Designing an antibody against BamE

The target is the beta-barrel assembly machine subunit BamE from Ferrimonas.

Target sequence: MRWMGITVAALLLLSGCSRITQDNYDKLELGMSKADVEAVIGRADDCSGSMGTETCVWGTDQRQIKVGFAADRAMLFTHKGL

Starting antibody Fv, numbered sequentially along each chain: VH: EVQLVESGGGLVQPGGSLRLSCAASGFTLSGYFIHWVRQAPGKGLEWVARIKASVGIINYADSVKGRFTISADTSKNTAYLQMNSLRAEDTAVYYCARFFDYQRGDTPDYWGQGTLVTVSS VL: DIQMTQSPSSLSASVGDRVTITCRASQDILILLAWYQQKPGKAPKLLIYSASSLQSGVPSRFSGSGSGTDFTLTISSLQPEDFATYYCQQYQPKPLTFGQGTKVEIK

This is the structural model for those sequences.
């Protein structure tokens, strides 16, 4: 438990195969919680928002999934480069 | 043109079995959720099951879980509903449908014409 | 499971009337609600998605509103082809559930 930070870095290296794929994007559904989405495509790389809304991004500017949440329910999905 | 055509309905005794087919044309069935929705005579709509074969997602309503099995044959572009241990309350018109897919930008829904299943003792 | 309750169960109206149908969800579903029209012997047809978004090809006399638990379908001036049964449906979370339907009959 004490080495979660180191373990996270090691897990990222061990998971070098991207979960940012068309097949995984196709599993996402409206109304999923952020936790549900992360169970499919991994932890979000960046999230921003306020007042019960949040937009999270997975991947890079060239290959990404983006999900918009309202009240912890996915309302918008986009992707590129998959 | 997208089409869904159900077949396989008929008269069956309680405890019996039927297999319904949902033949798709105008799109690749395995890439979309295909739903079964039933409507008992004079009653409302009840969702039954869904499949998205390309990613292996299947879900059932509690009322049919353990008795019904949804599947797809991608080579025939067809989904199936195997109905076992049929009961009188399973009597309904069964529709297959591709609901609109907000994620894909598809806005139209597509439904078949329905097939009647009658479970009568 | 989320229960969807429609009101009224049936109504009688004349051509030209404004018709309002309500749908209540047993839990907050945000705007994840659709409205369907069904005529006798036919499959349902989508009218409204995301609570208020009009499906392409649906006449502008149809409108939807609401969020959370309380939703409304309005037909601003009823036409002869609008006599049908209307269903609301929540499409998250699973299982998907429909309201019991509202039958709109000619007066």
């Amino acid at each position: 438990m004490r080495w979660m930070g180191i373990t996270v870095a090691a897990l990222l290296l061990l998971s070098g195969c991207s979960r940012i794929t068309q097949d995984n994007y196709d599993k996402l559904e409206l109304g999923m919680s952020k936790a549900d989405v992360e169970a499919v495509i991994g932890r979000a790389d960046d999230c921003s928002g306020s007042m019960g809304t949040e937009t999270c991004v997975w991947g890079t500017d060239q290959r990404q999934i983006k999900v918009g949440f309202a009240a912890d329910r996915a309302m918008l999905f986009t992707h590129k480069g998959l | 043109e997208v089409q869904l055509v159900e077949s396989g309905g008929g008269l069956v005794q309680p405890g019996g079995s039927l297999r319904l087919s949902c033949a798709a044309s105008g799109f690749t069935l395995s890439g979309y959720f295909i739903h079964w929705v039933r409507q008992a005579p004079g009653k409302g709509l009840e969702w039954v099951a869904r499949i998205k074969a390309s990613v292996g997602i299947i879900n059932y309503a509690d009322s049919v879980k353990g008795r019904f099995t949804i599947s797809a044959d991608t080579s025939k572009n067809t989904a199936y509903l195997q109905m076992n241990s049929l009961r009188a309350e399973d009597t309904a018109v069964y529709y297959c449908a591709r609901f609109f897919d907000y994620q894909r930008g598809d806005t139209p829904d597509y439904w078949g014409q329905g097939t009647l299943v009658t479970v009568s003792s | 499971d989320i229960q969807m309750t429609q009101s009224p169960s049936s109504l009688s109206a004349s051509v030209g009337d404004r018709v309002t149908i309500t749908c209540r969800a047993s839990q907050d579903i945000l705007i994840l609600l659709a409205w369907y029209q069904q005529k006798p012997g036919k499959a349902p047809k989508l009218l409204i998605y995301s609570a208020s978004s009009l499906q392409s090809g649906v006449p502008s006399r149809f409108s939807g509103s609401g969020s959370g638990t309380d939703f409304t379908l309005t037909i601003s001036s009823l036409q002869p082809e609008d006599f049908a049964t209307y269903y609301c449906q929540q499409y998250q979370p699973k299982p998907l559930t429909f309201g019991q339907g509202t039958k709109v009959e000619i007066k």

All structures and binding effects described here come from computation, and none has been measured.

What happens with heavy Q103K, in CDR-H3, where the glutamine has no defined contacts because the starting antibody cannot be placed reliably on the target? The mutant outperforms the start in silico and becomes the current lead. The lysine hydrogen-bonds to the backbone of target Y25 and L28 and lies against Y25 and F77. It probably suits this site because its long hydrocarbon stem can run beside aromatic rings while its charged tip reaches backbone carbonyls.

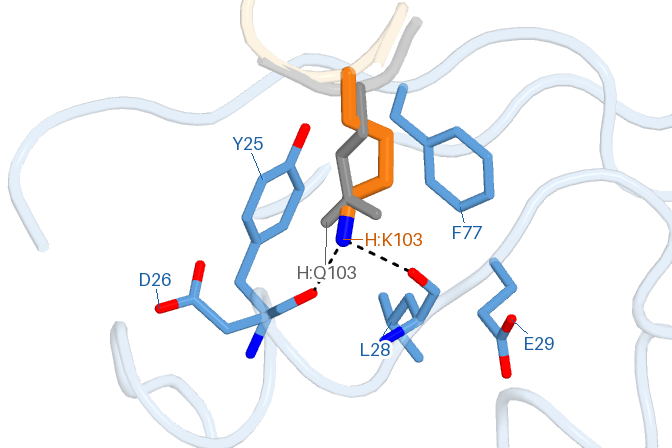
Heavy Q103K, with the old side chain in gray, the new one in orange and target Y25, D26, L28, E29 and F77 in blue. In every panel, a dashed line is a polar contact in that particular model; some don't hold up in repeat predictions, and the text doesn't count them.

How does heavy K103T fare in place of those contacts with target Y25, L28 and F77? Predicted binding is far weaker, so lysine stays. No convincing complex emerges, plausibly because threonine is too short to reach the same backbone atoms.

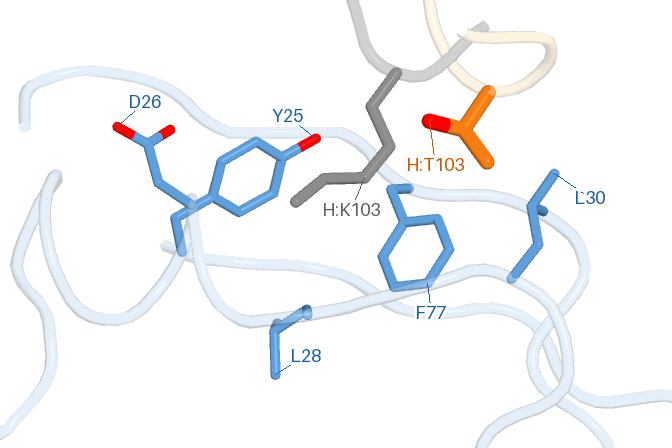
Heavy K103T, overlaid on the earlier design's pose beside target Y25, L28 and F77.

What about light L30F, in CDR-L1, where the leucine touches only target R73? This replacement is favored by the calculation and is kept. Phenylalanine covers target A70, A71 and M75 as well as R73. Its broad ring seems well matched to a surface built from small alanines, a methionine and the stem of an arginine.

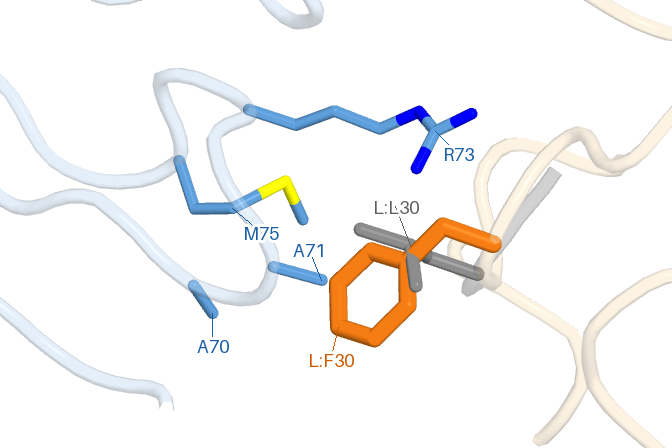
Light L30F with target A70, A71, R73 and M75.

Does light P95S matter, given that this CDR-L3 proline makes no lasting contact with the target? The mutant is a better predicted binder and becomes the current lead. Serine makes no lasting contact either, but nearby light P93 now meets target M32. Removing the proline's backbone constraint may let the loop settle differently, a reminder that a residue can shape an interface from outside it.

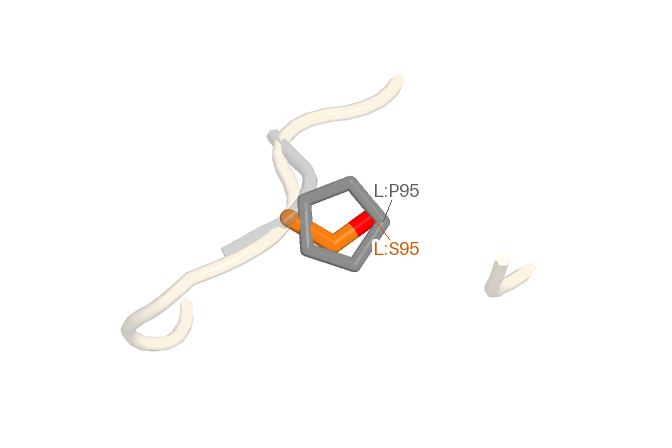
Light P95S, with no target residue close enough to be drawn.

What comes of pairing heavy V55D, at a CDR-H2 valine resting on target D23 and K27, with light F30M, at the ring covering target A70, A71, R73 and M75? The pair underperforms badly in silico and is dropped. The antibody no longer has a dependable placement. Aspartate may be repelled by target D23, and methionine may cover less than the ring, but their effects cannot be separated here.

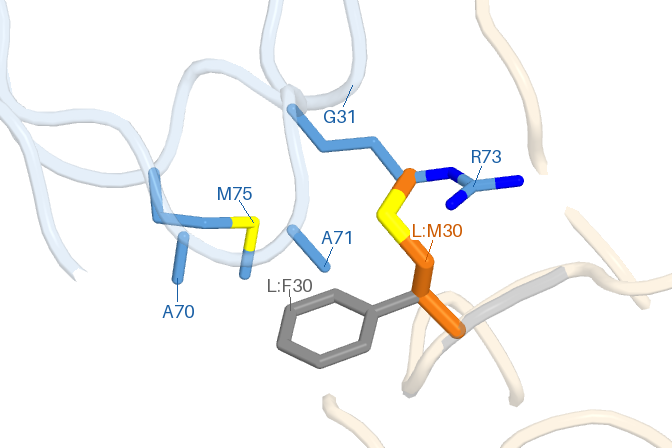
Light F30M, overlaid on the earlier design's pose near target A70, A71, R73 and M75.

What does light Q92L do in CDR-L3, where the glutamine hydrogen-bonds to target R73? Predicted binding is about the same, and the current lead keeps its glutamine. Leucine leans against R73 instead, while light L32 picks up target G31. The added nonpolar contact may roughly repay the lost hydrogen bond.

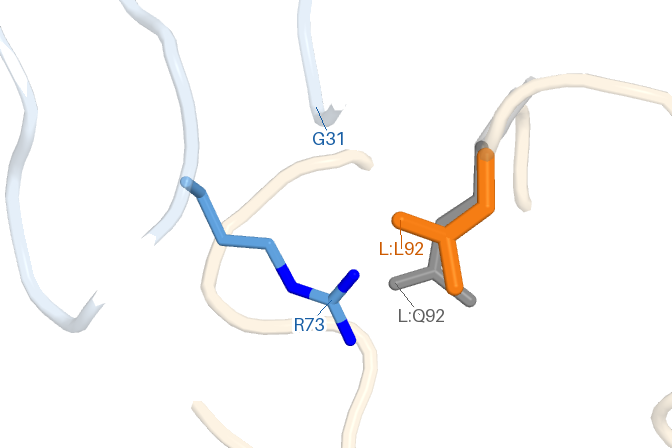
Light Q92L with target G31 and R73.

And light K94R, at a lysine in the same loop that has no persistent target partner? The calculation has no real preference, so lysine stays. Arginine does form a salt bridge with target D36. Such pairs often bring little when exposed to water, which already solvates both charges well, and that may be the case here.

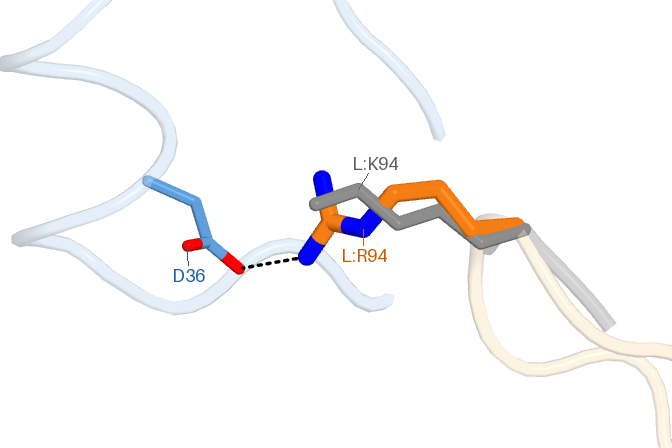
Light K94R with target D36.

How does the design respond to light P93T, at the CDR-L3 proline lying against target E29, G31 and M32? The mutant is a much poorer predicted binder and is discarded. It yields no trustworthy bound arrangement. Proline probably supplies both a compact contact surface and a fixed loop shape, which a polar, less constrained threonine would not reproduce.

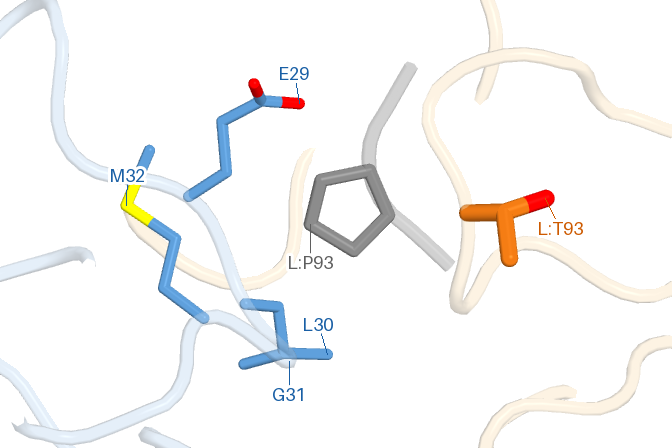
Light P93T, overlaid on the earlier design's pose beside target E29, L30, G31 and M32.

What follows from light L32I, where the CDR-L1 leucine touches target L30 and M75? It performs about as well as the current lead in silico and is not adopted. Isoleucine retains those contacts and adds target R73. With the same size and similar hydrophobicity, it appears to do much the same job.

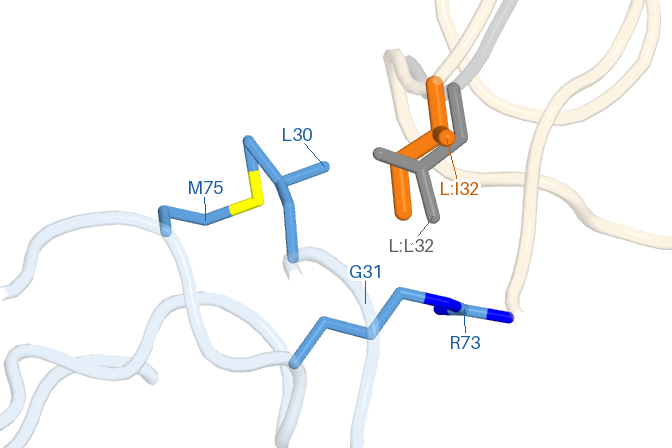
Light L32I with target L30, G31, R73 and M75.

What if heavy F33S, at a CDR-H1 ring against target E29, comes together with light I31L, at a CDR-L1 isoleucine against target M75? The calculation strongly disfavors the pair, and neither is kept. The complex cannot be modelled with confidence. Shrinking a ring to serine is the more drastic chemical change, but neither replacement is tested alone, so either could be responsible.

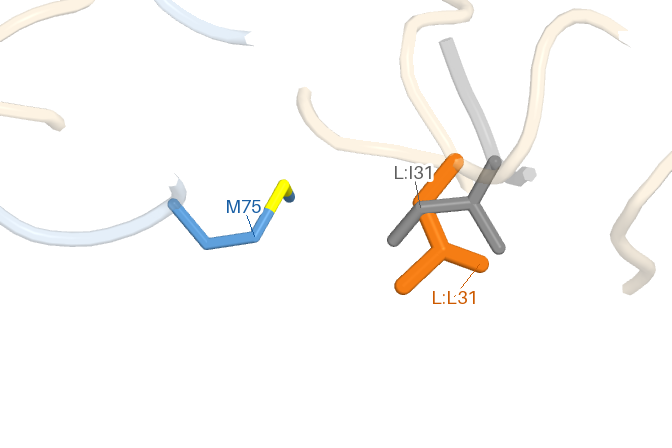
Light I31L with target M75.

How does light P93Q compare with the proline and its contacts to target E29, G31 and M32? Predicted binding is much weaker, and proline remains. As with threonine, no reliable binding geometry appears. That both a short and a long polar side chain fare so poorly suggests a need for proline's shape or rigidity.

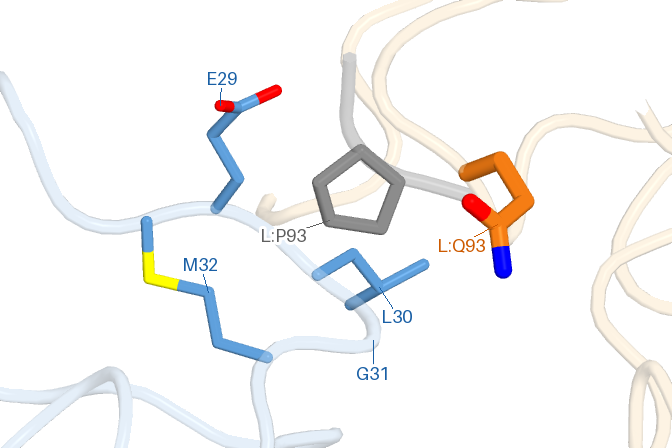
Light P93Q, overlaid on the earlier design's pose beside target E29, L30, G31 and M32.

What is the effect of heavy V55Y, at the valine touching target D23 and K27? The mutant underperforms in silico, so valine stays. Tyrosine preserves those contacts and also touches and hydrogen-bonds to target D26, so the contacts alone do not explain the result. Fitting a bulky ring among charged residues may cost more than it returns.

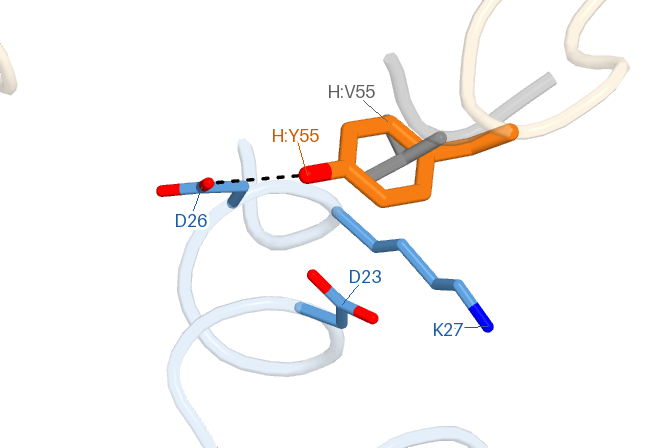
Heavy V55Y with target D23, D26 and K27.

Where does light F30V leave the design, with phenylalanine currently spanning target A70, A71, R73 and M75? It is a poorer predicted binder and is set aside. Valine reaches R73 and M75 but neither alanine. Like the original leucine, it is hydrophobic but apparently too small to cover the patch.

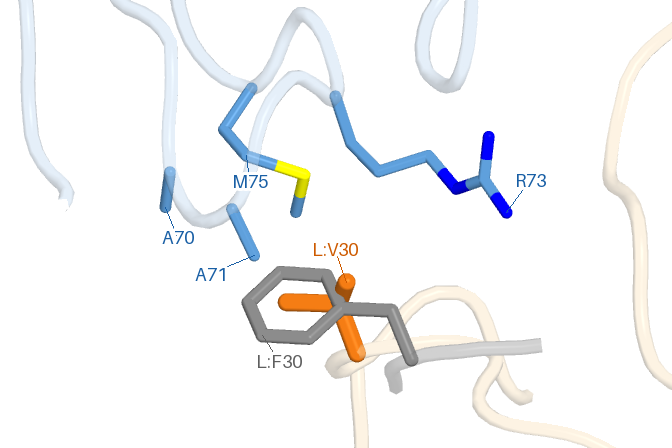
Light F30V with target A70, A71, R73 and M75.

What about light L32V, at the leucine contacting target L30 and M75? Predicted binding is far weaker, and leucine is retained. Valine holds on to target L30 but loses M75. Elsewhere, heavy Y102 gains a hydrogen bond to the backbone of target L30, which light Y91 now touches too, while light F30 loses target A71, light I31 loses target M75 and light P93 loses target G31. Since isoleucine is tolerated, the likely problem is size: one carbon fewer seems to shift how the light chain sits.

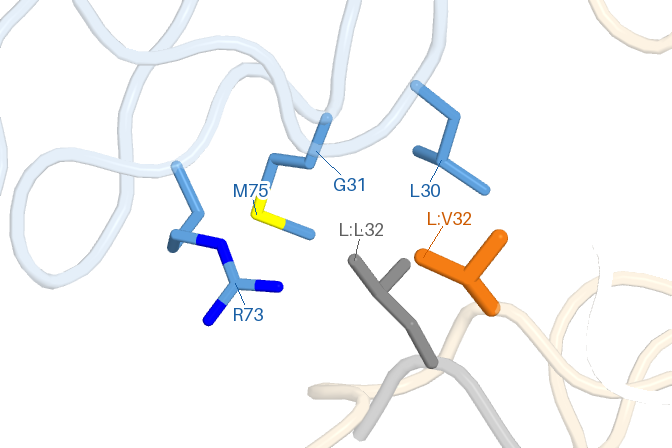
Light L32V with target L30, G31, R73 and M75.

How does light F30Q do in place of the ring over target A70, A71, R73 and M75? It is disfavored by the calculation, and the current lead stands. Glutamine touches only R73 and M75. The hydrogen bonds from light D28 and Q92 to target R73 also disappear, as does the contact between light P93 and target M32. The ring may therefore help position R73 for its other partners.

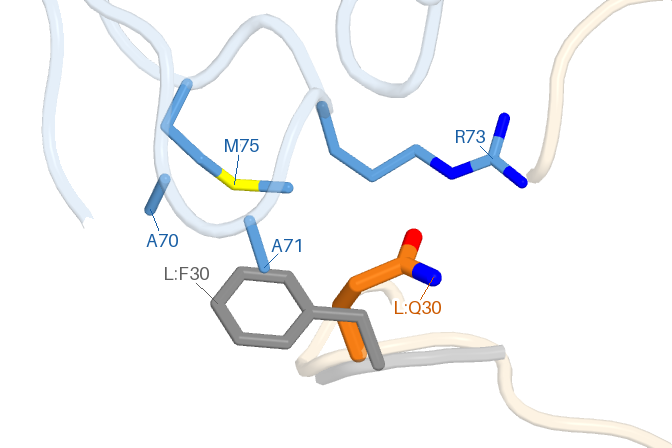
Light F30Q with target A70, A71, R73 and M75.

What happens when CDR-H3 takes both heavy Y102L, at a tyrosine against target L30, and heavy D109T, at an aspartate with no stable target contact? Predicted binding is stronger, and both replacements join the current lead. Leucine still touches target L30, and threonine stays off the target, so the contacts offer no clear explanation. Leucine might fit its nonpolar neighbor more snugly, or losing the charge might alter the loop, but neither can be credited alone.

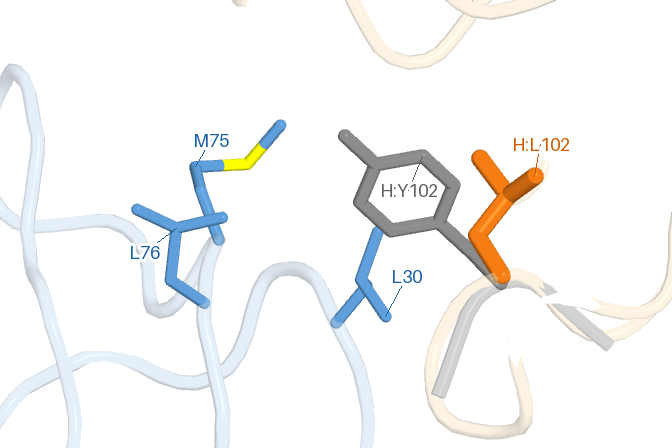
Heavy Y102L with target L30, M75 and L76.

What does light F30K make of the site where phenylalanine meets target A70, A71, R73 and M75? The mutant underperforms by a wide margin in silico and is rejected. Lysine touches only R73. Although light L32 gains contact with target L30, light D28 and Q92 lose their hydrogen bonds to target R73, and light P93 parts from target M32. A positive charge beside the arginine probably compounds the loss of the ring.

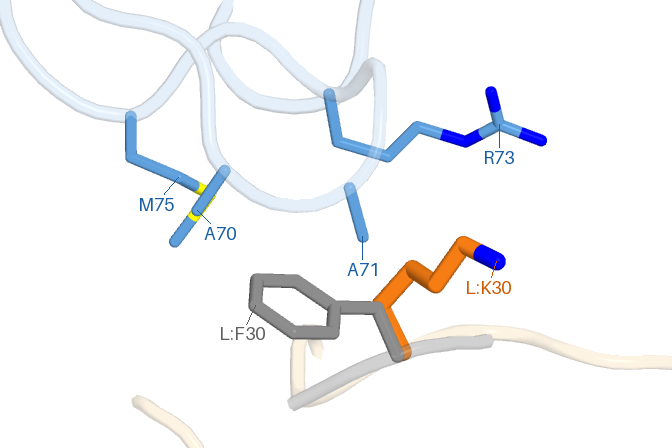
Light F30K with target A70, A71, R73 and M75.

Does light D28T change anything in CDR-L1, where the aspartate's backbone hydrogen-bonds to target R73? Predicted binding is essentially unchanged, and aspartate stays. Threonine makes the same bond, presumably because a contact through the backbone depends little on the side chain.

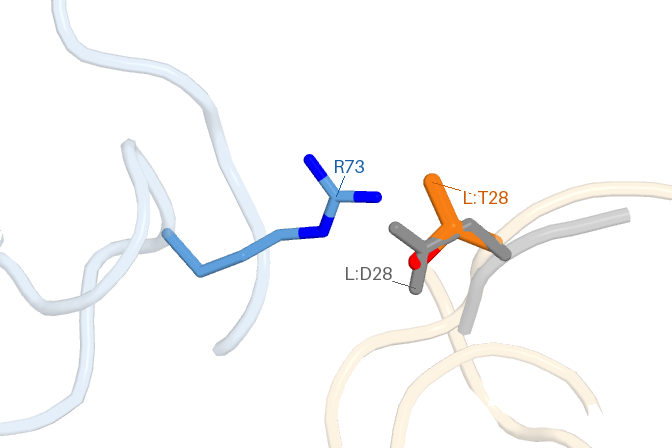
Light D28T with target R73.

The best design overall carries heavy Y102L, Q103K and D109T with light L30F and P95S. It is a far better predicted binder than the start, and its interface is modelled with confidence.

Final sequence: VH: EVQLVESGGGLVQPGGSLRLSCAASGFTLSGYFIHWVRQAPGKGLEWVARIKASVGIINYADSVKGRFTISADTSKNTAYLQMNSLRAEDTAVYYCARFFDLKRGDTPTYWGQGTLVTVSS VL: DIQMTQSPSSLSASVGDRVTITCRASQDIFILLAWYQQKPGKAPKLLIYSASSLQSGVPSRFSGSGSGTDFTLTISSLQPEDFATYYCQQYQPKSLTFGQGTKVEIK

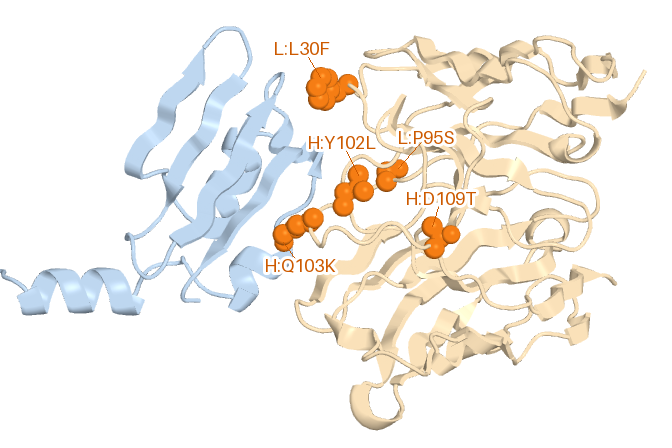
The whole final complex, with the target in pale blue, the binder in pale orange and side chains that differ from the start as orange spheres.

Against this target, the predictions favor a lysine at heavy 103, reaching the backbone of target Y25 and L28 alongside F77. In the light chain they favor phenylalanine at 30 over target A70, A71, R73 and M75, a leucine-sized hydrophobic residue at 32 beside target M75, and proline at 93 against target E29 through M32. Serine is preferred to proline at light 95, and heavy L102 and T109 are favored as a pair.

Around this core, the modelled interface has heavy F33 against target E29, heavy R50 in a salt bridge with that glutamate, heavy K52 bonded to the backbone of target D26, heavy V55 and I57 on target K27, and light I31 on target M75. Most of these are never varied alone, so their individual weight is uncertain. Light 28, 92 and 94 each tolerate the replacement tried.

The predictions disfavor glutamine or threonine at heavy 103, smaller, polar or positive residues at light 30, valine at light 32, polar replacements at light 93 and tyrosine at heavy 55. An extra salt bridge or hydrogen bond does not by itself strengthen predicted binding, so the safer course is to preserve the lysine anchor and the close nonpolar fit around target M75.